Interviewer: The target is a DUF7249 family protein from Burkholderia.

Target sequence: MSKYLGWKNYETWNVAMWICNEPFFYATAKEFKRMGMGYRAFAKLLHLLDVNTTPDGISLQSTKLSIRELNRLIKDL

Starting minibinder: MTRRERFDRRLRRALRVLARAVGELQAGLPGVGPPPKGGPNSPERIADLALRRRAQAPAVREVDWAESRDAIREFINLYREAQ

This is the structural model for those sequences.
Amino acid sequence: MSKYLGWKNYETWNVAMWICNEPFFYATAKEFKRMGMGYRAFAKLLHLLDVNTTPDGISLQSTKLSIRELNRLIKDL
Amino acid sequence: MTRRERFDRRLRRALRVLARAVGELQAGLPGVGPPPKGGPNSPERIADLALRRRAQAPAVREVDWAESRDAIREFINLYREAQ
């Protein structure tokens, strides 16, 4: 079982890294945390804003993503 | 105005605010490129991660977010209403 820097895979790590380090992603995710919302709602908002990838081209809707790990990230911001 | 039309109007308003914020804040950020080759402990991967984290450090946490914050909260309210 391969992990990428402690994350399920590269895709999950990449999304997590950008949530922590891109100002709009971070500020949005902080508000989602504050209101008790998780990653799926976060990704839905971004999709409606036509933001569908990280700057590295990783899809925010990729089926490879660990939703559990991304939910934990948001909860811990 | 119907319940659906009012919902759609509220959603469009929130999204318009946030779309403006996206255009102002996300433009021009460089990607970090494809994953480095090698295993999880390779020196190249470790160095690449350190560079990416430093280059991507958050620089903006400013007051400009008040309107965006309110729009995010409205979106969440609408999301919950639709459940």

Designer: Every structure and binding effect here comes from a prediction model, not a laboratory measurement.

Interviewer: Would P40L+R53V loosen the binder's grip?

Designer: Yes, the predicted grip loosens greatly. Loop residue P40 only grazes target L5, whereas leucine rests against target W13 and M17. Position 53 brushes target N21 either way. Contacts also appear elsewhere, so the contacts don't explain the loss.

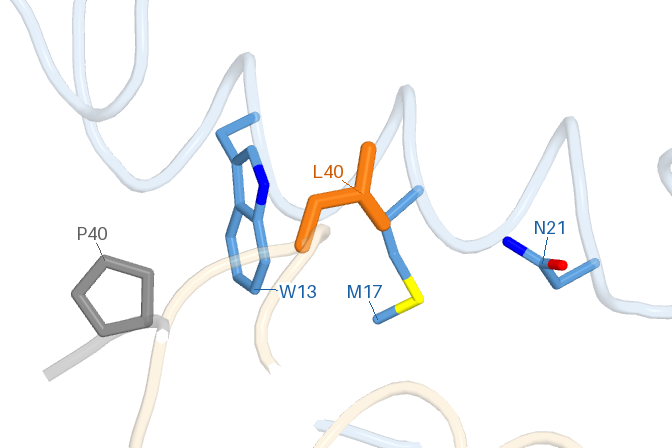
P40L near target W13, M17 and N21, with the old binder overlaid on the new pose, the old side chain gray, the new orange and target residues blue. In every panel, a dashed line is a polar contact in that particular model; the description keeps to bonds found in a majority of the models.

Interviewer: What does P35M+Y79R do to binding?

Designer: Predicted binding becomes much weaker. In the parent sequence, P35 skims target Y4 and Y10, while Y79 in helix 3 lies against target M37, A41 and K44. The variant has no reliable placement. Swapping a ring for a positive charge beside that lysine may hurt, but either mutation could be responsible.

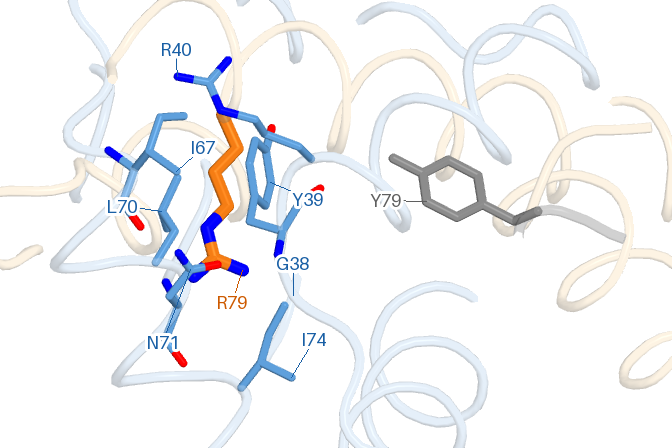
Y79R overlaid on the earlier pose, with target residues including Y39, R40 and L70.

Interviewer: Is R45Q+Y79S worse at binding than the parent sequence?

Designer: Yes, it is predicted to be worse. Position 45 in helix 2 has no steady contact before or after. Serine loses all of Y79's packing and the binder shifts, suggesting that position 79 needs bulk.

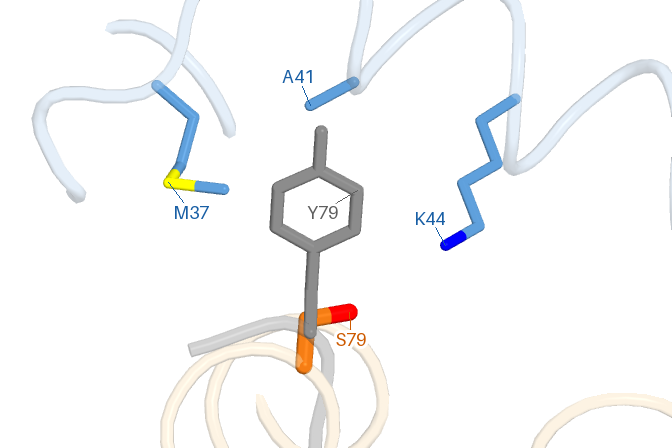
Y79S with target M37, A41 and K44.

Interviewer: If we make A57S+F75W, do we lose affinity?

Designer: Yes, computed affinity falls sharply. A57 in helix 2 has no lasting contact, but F75 in helix 3 nestles among target F32, K44, L45 and L48. The variant's position is uncertain; tryptophan may be too large for that site.

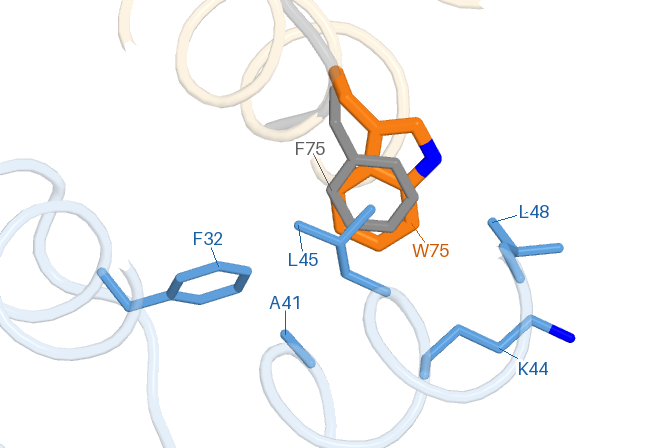
F75W with target F32, A41, K44, L45 and L48.

Interviewer: Would R73S+R80N lose grip on the target?

Designer: No, the modelled grip stays about the same, though the pose moves. In helix 3, R73 forms a salt bridge with target E31 but sits near the positive target R34; serine hydrogen-bonds to both. Position 80 trades a hydrogen bond to target M35's backbone for packing against target M37. These exchanges may balance, and the parent sequence stays.

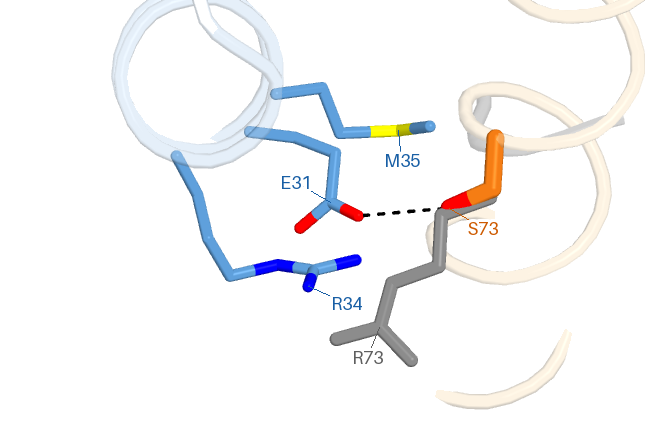
R73S with target E31, R34 and M35.

Interviewer: What consequence does L18K+G33D have?

Designer: Predicted binding becomes far weaker, with no dependable pose. L18 in helix 1 meets target L45 and L49, a greasy surface ill suited to lysine. The loop backbone at G33 hydrogen-bonds to target Y10 and D56, and the latter could repel aspartate. Either new charge might be the cause.

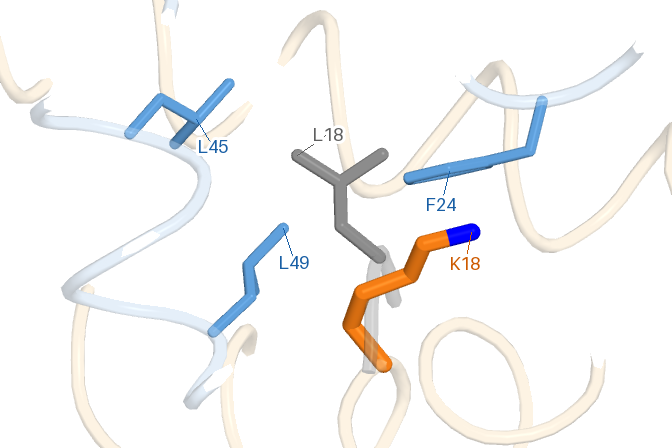
L18K with target F24, L45 and L49.

Interviewer: Does L51E+A66D bind worse than the parent sequence?

Designer: No, it is predicted to bind far better, and it becomes the parent sequence. Neither position, in helices 2 and 3 respectively, steadily touches the target before or after. The binder shifts, however: its P40 meets target W13, its L49 meets target W18, and its R45 forms a salt bridge with target D56. The benefit seems indirect and can't be assigned to either mutation.

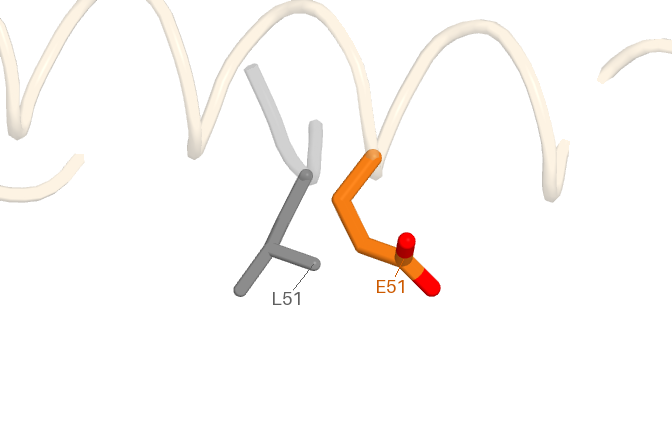
L51E with the old binder overlaid on the new pose and no target residue close enough to draw.

Interviewer: Does A21D+F75D cost us affinity?

Designer: Yes, expected affinity drops steeply, and no trustworthy pose emerges. A21 in helix 1 only grazes target F24, while F75 fills the site around target F32, L45 and L48. Burying a carboxylate there is probably costly, though A21D may contribute.

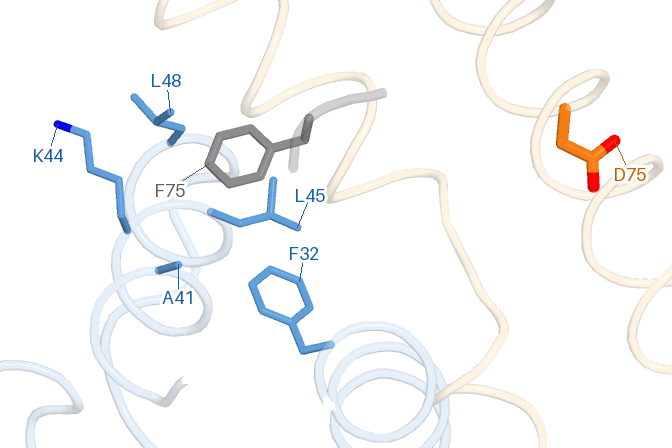
F75D overlaid on the earlier pose, with target F32, A41, K44, L45 and L48.

Interviewer: Would the grip slacken with L15N+I72M?

Designer: Yes, the predicted grip is much looser. L15 in helix 1 leans on target L48 and L49, and I72 in helix 3 on target T28, E31 and F32. The variant can't be placed with confidence. Polar asparagine may suit those leucines poorly, or flexible methionine may fit less snugly than isoleucine.

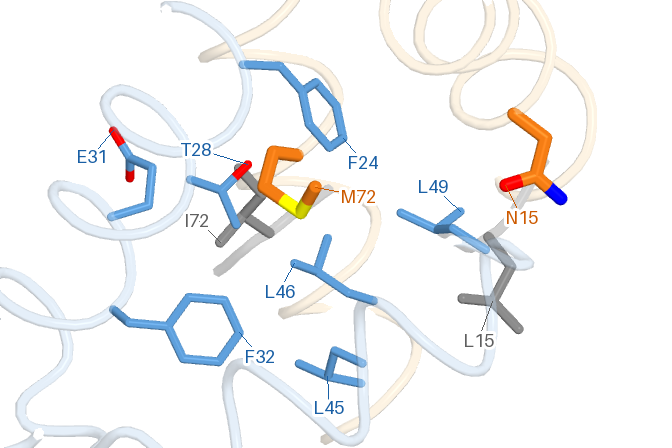
L15N+I72M with target residues including T28, E31, F32 and L49.

Interviewer: How does R73L+F75M affect binding?

Designer: Modelled binding becomes much weaker, with no settled pose. Leucine can't keep R73's salt bridge to target E31, and methionine lacks the ring that F75 sets against target F32. Since R73 was replaced without evident cost in an earlier step, I suspect the ring matters more.

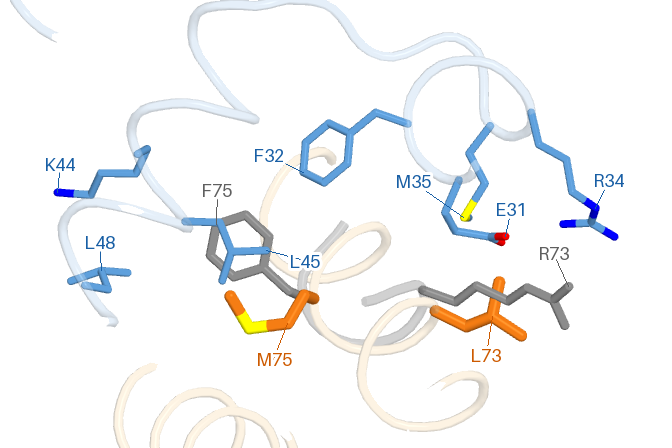
R73L+F75M overlaid on the earlier pose, with target residues including E31, F32, M35 and L48.

Interviewer: Is L15M+N41L a poorer binder than the parent sequence?

Designer: No, they are comparable in the predictions, and it isn't carried forward. Methionine keeps the contacts with target L48 and L49 and adds target L45, suggesting that another hydrophobic side chain serves here. Loop position 41 still has no steady partner.

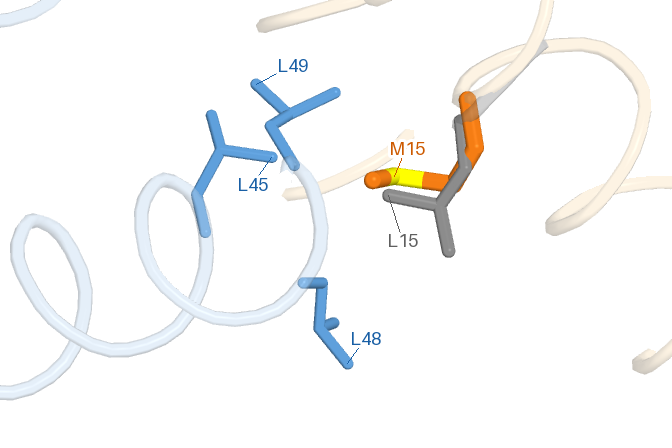
L15M with target L45, L48 and L49.

Interviewer: If we make A19S+D48H, does affinity fall?

Designer: No, we gain predicted affinity, and both mutations join the parent sequence. Position 19 in helix 1 still just brushes target L49, and position 48 in helix 2 still lacks a stable contact. Elsewhere, binder P35 gains packing against target W18 and P55, and binder R52 a salt bridge with target E22, while binder R53 loses a hydrogen bond to target N21. The effect again looks indirect.

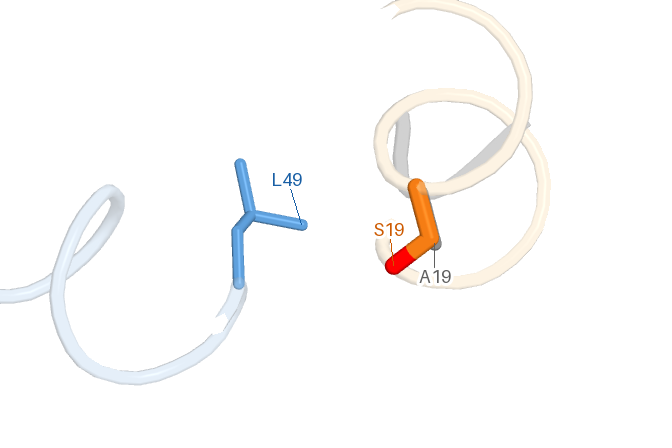
A19S with target L49.

Interviewer: Would V60I+R73Q lose grip?

Designer: No, the computed grip is about the same, so the parent sequence stands. Position 60 in helix 2 touches target P23 either way. Glutamine replaces the salt bridge to target E31 with a hydrogen bond, a loss perhaps offset by removing a positive charge near target R34.

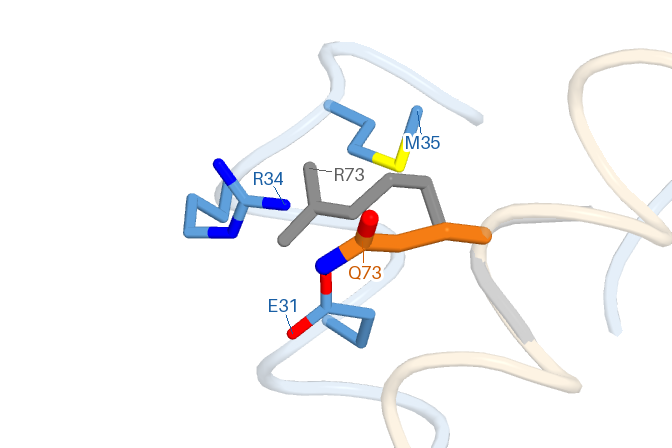
R73Q with target E31, R34 and M35.

Interviewer: What happens to binding with R69L+F75Y?

Designer: Predicted binding is essentially unchanged, and neither mutation is kept. Leucine in helix 3 rests on target E31 as R69 does. Tyrosine retains target F32, L45 and L48, probably because its ring resembles phenylalanine's, although both it and binder Y79 lose touch with target K44.

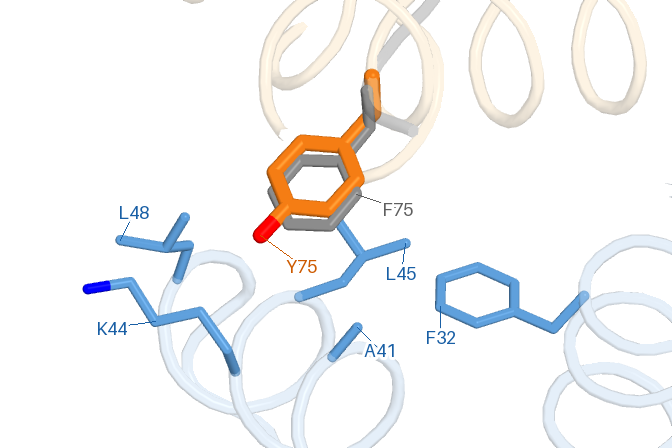
F75Y with target F32, A41, K44, L45 and L48.

Interviewer: Is P35E+R45E worse than the parent sequence?

Designer: Yes, it is predicted to bind far worse. P35's packing against target W18, P55 and D56 disappears, as does R45's salt bridge to that aspartate. The pose moves, and binder P40 and R52 lose contacts too. Repulsion between the new glutamates and target D56 is a plausible cause.

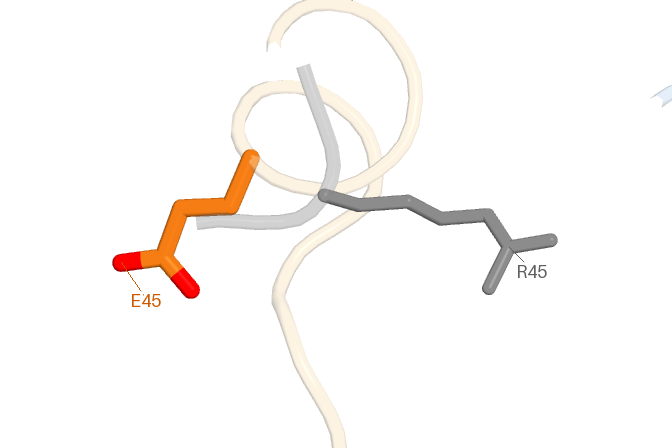
R45E with the old binder overlaid on the new pose and no target residue near enough to show.

Interviewer: Do we lose affinity with D8E+H48Y?

Designer: No, expected affinity is roughly kept, and the parent sequence stays. Position 8 in helix 1 has no steady contact either way. Tyrosine lightly touches target W18 while binder P35 loses that contact; packing gained elsewhere brings no clear benefit.

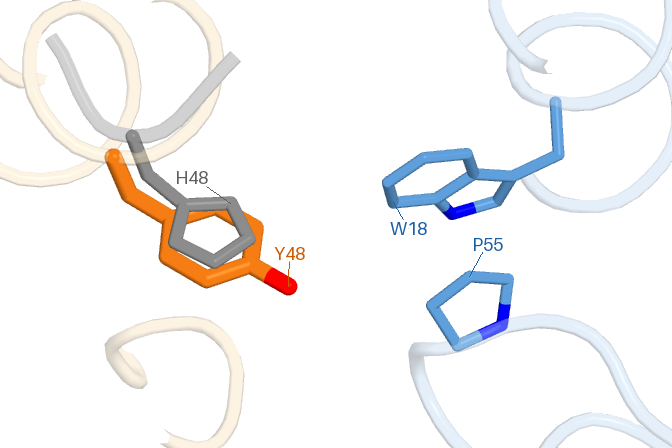
H48Y with target W18 and P55.

Interviewer: Which design is best overall?

Designer: The one carrying A19S+D48H+L51E+A66D, which has a confidently modelled interface and is predicted to bind far better than the start.

Final sequence: MTRRERFDRRLRRALRVLSRAVGELQAGLPGVGPPPKGGPNSPERIAHLAERRRAQAPAVREVDWDESRDAIREFINLYREAQ

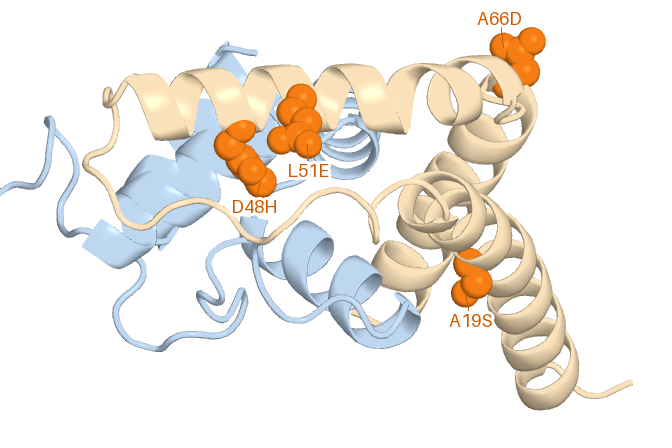
The final complex, with the target pale blue, the binder pale orange and side chains that differ from the start as orange spheres.

Interviewer: What does this target want from a binder?

Designer: Mutations come in pairs here, so single-position preferences are inferences. The predictions favor hydrophobic side chains at binder positions 15, 18, 22 and 25, covering target F24, L45, L48 and L49. In helix 3, they favor I72 and I76 against target F32, phenylalanine or tyrosine at 75, and Y79 against target M37 and A41. Position 73 accepts arginine, glutamine or serine as a partner for target E31.

They also favor binder P35, P40 and L49 around target W13 and W18, with binder R45 and R52 pairing with target D56 and E22. Avoid charged or small polar residues at the hydrophobic contacts, tryptophan or methionine at 75, and acids near target D56. The predicted gains come from positions with little or no target contact, leaving the hydrophobic anchors intact.